The target is a DUF2533 family protein from Paenibacillus.

Target sequence: MNVHEAITKHTQKQHAHLERFMELENERELAIEQAVALCAAGLPFNVEPINAATARINSHAQKGISPTRVFVTEEMLREFAKSKR

Starting antibody Fv, numbered sequentially along each chain: VH: DVQLQESGPSLVKPSQTLSLTCSVTGDSDSNDKLSWIRKFPGNRLEYMGYVSYFEYSRYNPSLKSRISITRDTSKNQYYLDLNSVTTEDTATYYCANKRLRYWGQGTLVTVSA VL: DIVLTQSPATLSVTPGNSVSLSCRASQSVNNFLHWYQQKSHESPRLLIKFALVLESGIPSRFSGSGSGTDFTLSINSVETEDFGMYFCQQQKSSNYTFGGGTKLEIK

The two are predicted to dock like this:
């Protein structure tokens, strides 16, 4: 494998890694938005889907260069929902 | 409030590239994604894709070889490019953010010889 | 792709009566199902988010129910301003899809 081929393969691998991160990030963001909407409406909400996605994001970050995310408690979600109204 | 407005040509010839701009004003979250959606004659809506705040794009697989969604890194402008258009691409084009909570007014693009 | 099938295609109603619109998904979308209204020459307007939650500013005569694959939008005591197109939309997949729509028209 020549240097040009090695660089191209490395770039393709990093691109695929970030695409997977975006899939996981979208799952986490959607779970947050659902929990915030339910919380703001005074309905039961669950942070578990947020934290399942967070765990997958953080596990993925051990395999390449991508962001990590913070786990969320119910109290954090309630405070965030108040600031968003 | 967030406001979005699409701009660009209303008429494009077949085989050309359709290019649109979305301008966003108001309270916009830095982590927000900007999406493009189109509505065909006959009221069918199609999600086209998005560009993220760190400039990663994801596209509807049916458009993947022809579409580019980008943003101006200096601010609140977003671009749609659709290559090699045909009359089947005639539609009203919308930009939307906040996971399709806020929509622009839409712009009709007709693809005609 | 997740296919959303809306029924009926057209629903004729006398103002003051109540209606229900159906959206069925080809696979589970959990509660990541949203409802939009679109009147002639307007942009889509979000009505219900996450199957159940009424969007701010939307009249309380609108409500949503369902989860998984079967969803319903209900309008109690339809008003003349409610006539137009209604679309369901899923966000379970990042490749969002829309239903084919239900046209609500005056009987």
């Amino acid at each position: 494998m020549n240097v040009h081929e090695a660089i191209t393969k490395h770039t393709q691998k990093q691109h695929a890694h970030l695409e997977r991160f975006m899939e996981l990030e979208n799952e986490r963001e959607l779970a947050i938005e659902q929990a915030v909407a339910l919380c703001a409406a005074g309905l039961p909400f669950n942070v578990e889907p947020i934290n399942a996605a967070t765990a997958r994001i953080n596990s993925h970050a051990q395999k390449g260069i991508s962001p990590t995310r913070v786990f969320v408690t119910e109290e954090m979600l309630r405070e965030f929902a108040k600031s968003k109204r | 409030d967030v406001q979005l407005q699409e701009s660009g040509p209303s008429l494009v010839k077949p085989s050309q590239t359709l290019s649109l701009t979305c301008s966003v004003t108001g309270d916009s979250d830095s982590n927000d994604k900007l999406s493009w959606i189109r509505k065909f004659p006959g009221n069918r809506l199609e999600y086209m894709g998005y560009v993220s705040y760190f400039e990663y794009s994801r596209y509807n697989p049916s458009l993947k070889s022809r579409i580019s969604i980008t943003r101006d890194t200096s601010k609140n402008q977003y671009y749609l490019d659709l290559n090699s258009v045909t009359t089947e691409d005639t539609a009203t084009y919308y930009c939307a953010n906040k996971r399709l909570r806020y929509w622009g007014q839409g712009t009709l693009v007709t693809v005609s010889a | 792709d997740i296919v959303l099938t809306q029924s009926p295609a057209t629903l004729s109603v006398t103002p003051g009566n109540s209606v229900s619109l159906s959206c069925r998904a080809s696979q589970s979308v959990n509660n990541f199902l949203h409802w939009y209204q679109q009147k002639s020459h307007e942009s889509p307007r979000l009505l219900i988010k996450f199957a159940l939650v009424l969007e701010s500013g939307i009249p309380s005569r609108f409500s949503g129910s369902g989860s998984g694959t079967d969803f319903t939008l209900s309008i109690n005591s339809v008003e003349t301003e409610d006539f137009g197109m209604y679309f369901c939309q899923q966000q379970k997949s990042s490749n969002y899809t829309f239903g084919g729509g239900t046209k609500l028209e005056i009987k």

All structures and changes in binding described here are computed, and none has been confirmed by measurement.

We begin with H:Y56L, where H: and L: mark the antibody's heavy and light chains and unprefixed residues belong to the target. The tyrosine, in CDR-H2, packs against L18. The edit is predicted to be neutral, and the parent sequence, our best so far, stays. Leucine reaches H15, L18 and M22, which suggests that an aliphatic side chain can replace the ring on this largely nonpolar patch.

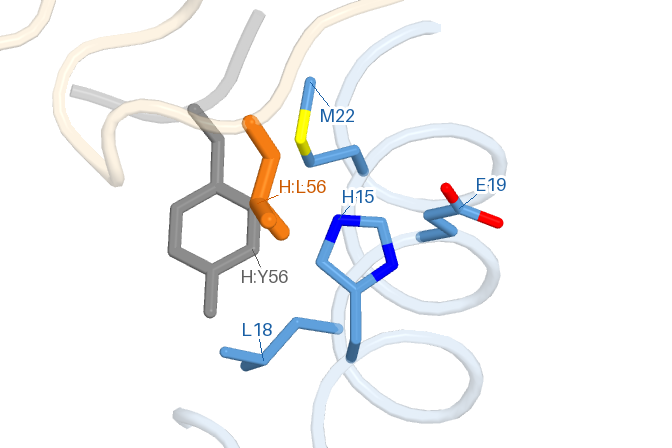
H:Y56L beside H15, L18, E19 and M22, with the old side chain gray, the new one orange and the target's residues blue. Only one of the repeated predictions is pictured each time, with dashes for its possible hydrogen bonds; the description keeps to bonds found in a majority of the models.

H:Y56D replaces the same tyrosine, resting on L18, with aspartate. Predicted affinity is lower, and we drop the edit. The model cannot place this design reliably, but a short, charged side chain plausibly suits the patch less well than tyrosine or leucine.

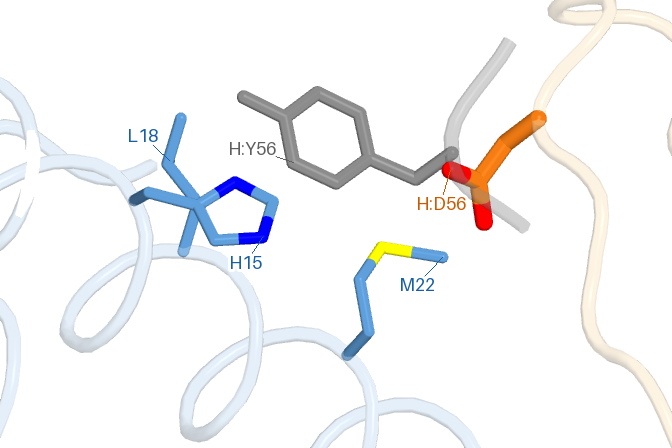
H:Y56D with the target's H15, L18 and M22.

Now consider H:Y53F + L:Q91R. The tyrosine, in CDR-H2, hydrogen-bonds to R69, while the glutamine, in CDR-L3, grazes L30. This design ranks lower and is set aside. Its pose is uncertain, so we can only guess whether the cost is the missing hydroxyl, a bulky charge near leucine, or both.

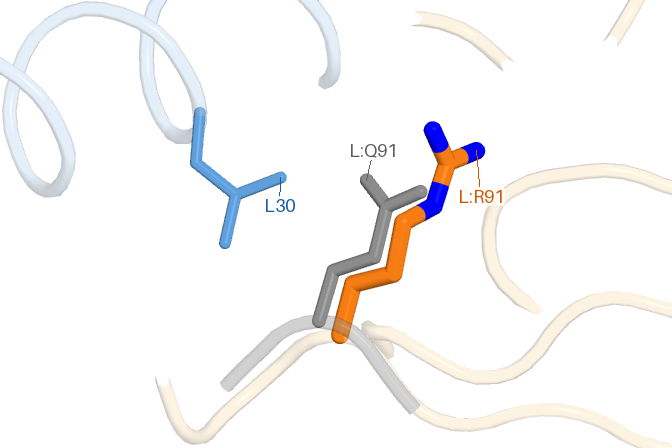
L:Q91R with the target's L30.

H:Y50R + L:F50Y changes an aromatic residue in each chain's second CDR. H:Y50 lies against M22, and L:F50 against E33, Q34 and A37. The pair is predicted to impair binding severely, and the parent sequence stands. With no dependable structure and both edits made together, we cannot apportion the loss.

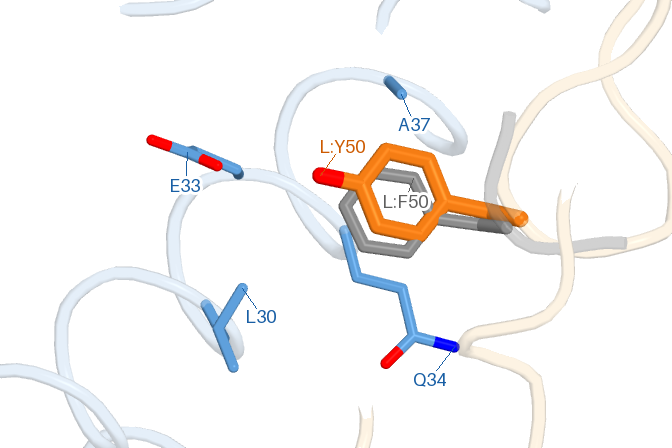
L:F50Y with the target's L30, E33, Q34 and A37.

In CDR-H3, H:K98F replaces a lysine that has no stable contact with the target. Predicted affinity is higher, and this becomes the parent sequence. Phenylalanine packs on N26, although the framework residue L:K49 loses touch with A37. The ring probably supplies a broad packing surface that the flexible lysine did not.

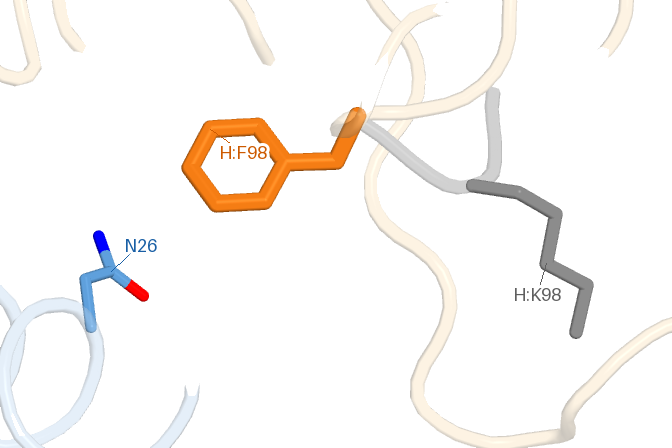
H:K98F near the target's N26, with the old binder overlaid on the new pose.

Next comes H:Y56L + H:R58K, both in CDR-H2. In the current parent sequence, the tyrosine touches E19 and M22, and the arginine packs against E23 and forms a salt bridge with it. The combination is predicted to improve binding, so we carry both edits forward.

Leucine spans H15, L18, E19 and M22, and lysine keeps the salt bridge. Elsewhere, H:F54 picks up F21 while L:Q91 leaves L30. Broader nonpolar packing may help, but the leucine edit was neutral in the starting antibody and the lysine is untested alone, so neither earns the credit individually.

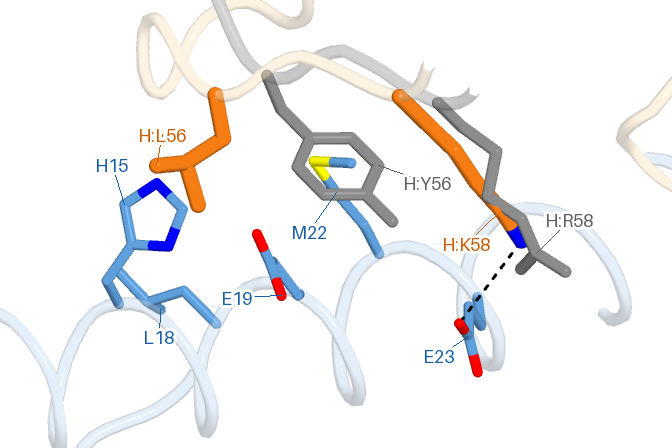
H:Y56L + H:R58K with the target's H15, L18, E19, M22 and E23.

H:S52A + H:F98K alters a CDR-H2 serine that only brushes M22 and returns the phenylalanine on N26 to lysine. The design ranks lower, and we keep neither edit.

Alanine packs on M22, H:Y53 reaches F21 and E25, and H:R99 pairs with E29. However, H:K98 finds no lasting partner, and H:K58 loses its salt bridge to E23. Giving up the ring is a likely cost, though the alanine's own effect remains unknown.

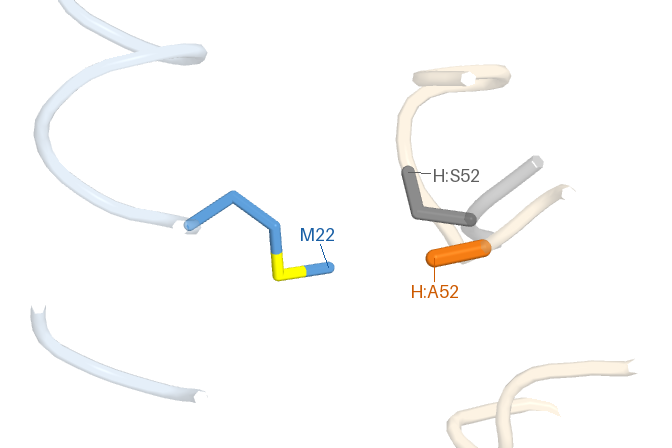
H:S52A with the target's M22.

H:F98L puts leucine in place of the ring that packs on N26. Predicted affinity is much lower, and the parent sequence is unchanged. Leucine makes no persistent contact with the target. Hydrophobicity alone seems insufficient here, and the reach or flat face of phenylalanine may be what matters.

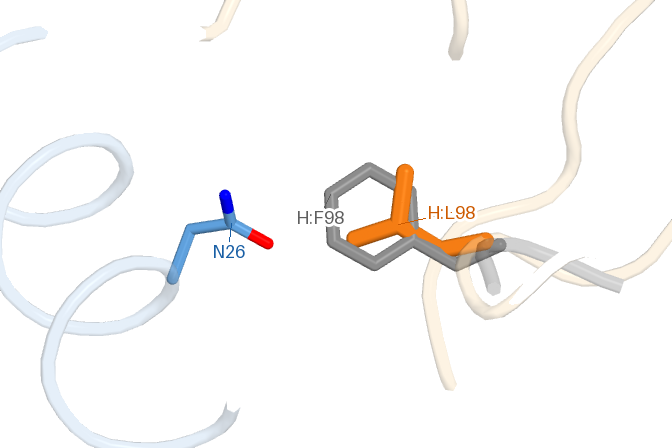
H:F98L with the target's N26.

Over in CDR-L1, L:F32Y adds a hydroxyl to a ring lying on L30 and Q34. The edit is predicted to be beneficial and joins the parent sequence. Tyrosine keeps the same partners, and L:Q91 regains L30. No new hydrogen bond appears, so the contacts explain little beyond perhaps snugger packing around L30.

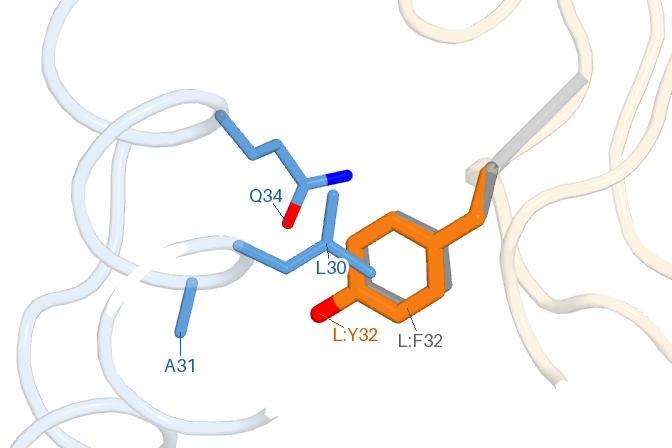
L:F32Y with the target's L30, A31 and Q34.

With H:R99V we return to CDR-H3. This arginine hydrogen-bonds to the backbone of N26, packs on L30 and E33, and forms a salt bridge with E33. Valine is predicted to be deleterious, so arginine stays.

Of those interactions, only packing on E33 survives, and L:Y32 and L:F50 lose Q34 and L30, respectively. Other contacts form, namely H:Y53 with R69, H:F98 with E29 and L:K49 with A37, but they apparently cannot make up for the arginine's length and charge.

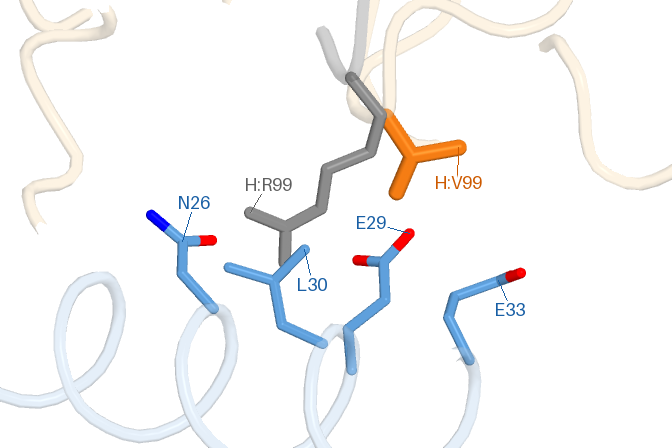
H:R99V with the target's N26, E29, L30 and E33.

H:L56Y + H:F98G restores tyrosine where leucine covers H15, L18 and M22, and removes the side chain resting on N26. This design ranks far lower and is discarded.

Tyrosine touches only E19, and glycine has no steady contact. H:R99 gains interactions with N26 and E29, but H:Y50 loses a hydrogen bond to N26 and H:F54 leaves F21. The result fits the earlier losses on replacing H:F98, although it does not separate the two edits.

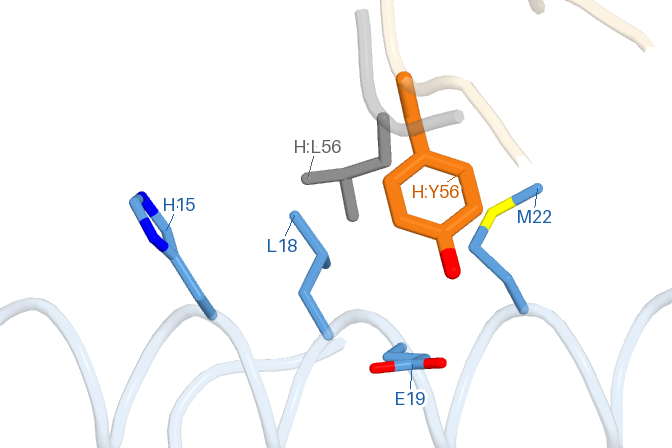
H:L56Y with the target's H15, L18, E19 and M22.

In H:Y50S + L:Y32F, the heavy-chain tyrosine being replaced hydrogen-bonds to N26, and the light-chain one packs on L30 and Q34. Predicted affinity is far lower, so both tyrosines remain. Serine makes no stable contact, probably because it is too short, and phenylalanine holds only L30. Since this also undoes a favorable edit, we cannot assign the whole loss to serine.

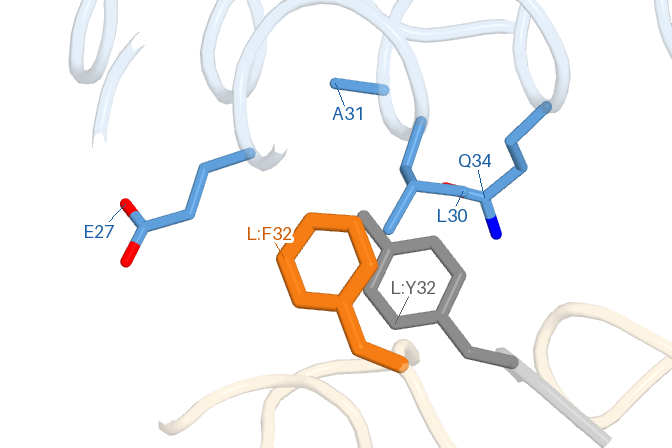
L:Y32F with the target's E27, L30, A31 and Q34.

H:R99K keeps the positive charge of the arginine that engages the N26 backbone, L30 and E33. It is predicted to impair binding and is not adopted. Lysine still packs and pairs with E33, but misses N26 and L30. Charge alone therefore seems insufficient, and arginine's broad guanidinium group may let it serve several partners at once.

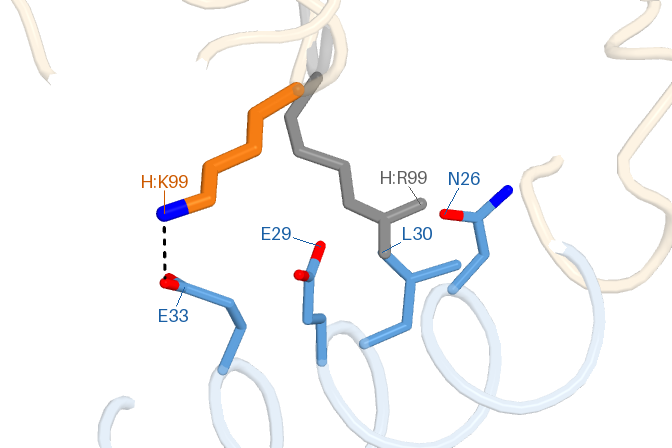
H:R99K with the target's N26, E29, L30 and E33.

H:R99Y offers an aromatic ring in place of that same arginine and its contacts with N26, L30 and E33. The design ranks lower, leaving the parent sequence as it is. Tyrosine packs on L30 and hydrogen-bonds to E29, but gives up the salt bridge and the backbone bond. Like valine and lysine, it appears to do only part of the arginine's job.

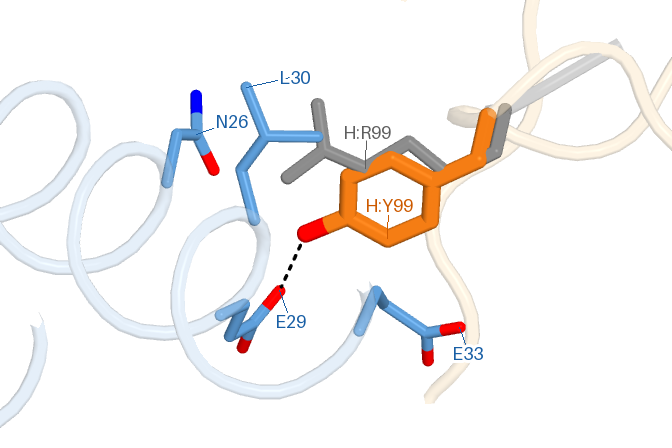
H:R99Y with the target's N26, E29, L30 and E33.

H:Y50H exchanges the tyrosine that hydrogen-bonds to N26 for a smaller polar ring. The edit is predicted to be deleterious, and we keep tyrosine. Histidine settles on no target residue, suggesting that this position needs a hydrogen-bonding group held at the right distance and angle.

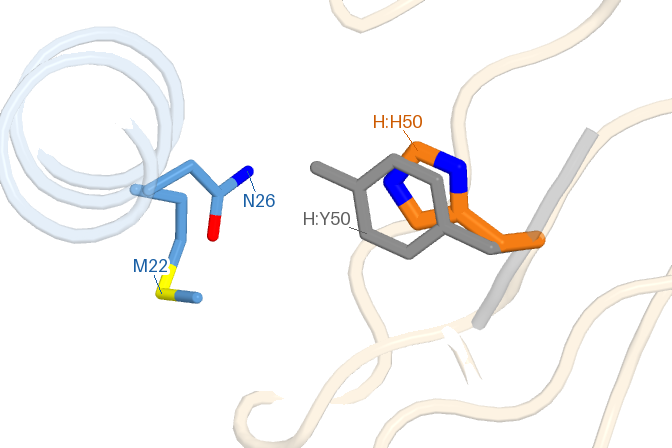
H:Y50H with the target's M22 and N26.

The best design overall thus carries H:Y56L + H:R58K + H:K98F + L:F32Y. It ranks far higher than the starting antibody, and its interface is predicted with confidence.

Final sequences: VH: DVQLQESGPSLVKPSQTLSLTCSVTGDSDSNDKLSWIRKFPGNRLEYMGYVSYFELSKYNPSLKSRISITRDTSKNQYYLDLNSVTTEDTATYYCANFRLRYWGQGTLVTVSA VL: DIVLTQSPATLSVTPGNSVSLSCRASQSVNNYLHWYQQKSHESPRLLIKFALVLESGIPSRFSGSGSGTDFTLSINSVETEDFGMYFCQQQKSSNYTFGGGTKLEIK

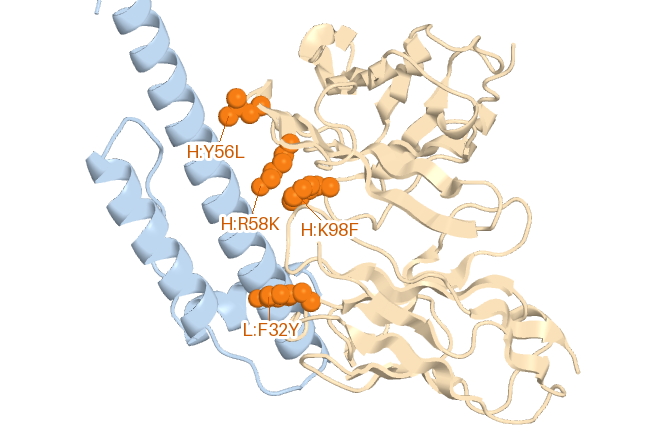
The whole final complex, with the target pale blue, the binder pale orange and the side chains that differ from the start as orange spheres.

So what does this target want? The predictions favor a binder that follows its helical surface from H15 to L38, covering the nonpolar patches and placing positive charges opposite the glutamates. At the center, they favor phenylalanine at H:98 against N26, tyrosine at H:50 to hydrogen-bond to N26, and arginine at H:99 to join the N26 backbone, L30 and E33. H:K33, never varied, also engages N26 and pairs with E29.

On one flank, the favored design has H:L56 over H15, L18 and M22, H:F54 on F21, and H:K58 paired with E23. On the other, tyrosine is preferred to phenylalanine at L:32, against L30 and Q34. Beside it, L:F50 covers L30, E33, Q34 and A37, L:V53 meets A37 and L38, and L:Q91 touches L30, although no design tests these residues individually.

The predictions argue against aspartate at H:56, lysine or leucine at H:98, histidine at H:50, and valine, lysine or tyrosine at H:99. Around N26 especially, keeping a side chain's general class is not enough, and its shape and reach appear to matter as well.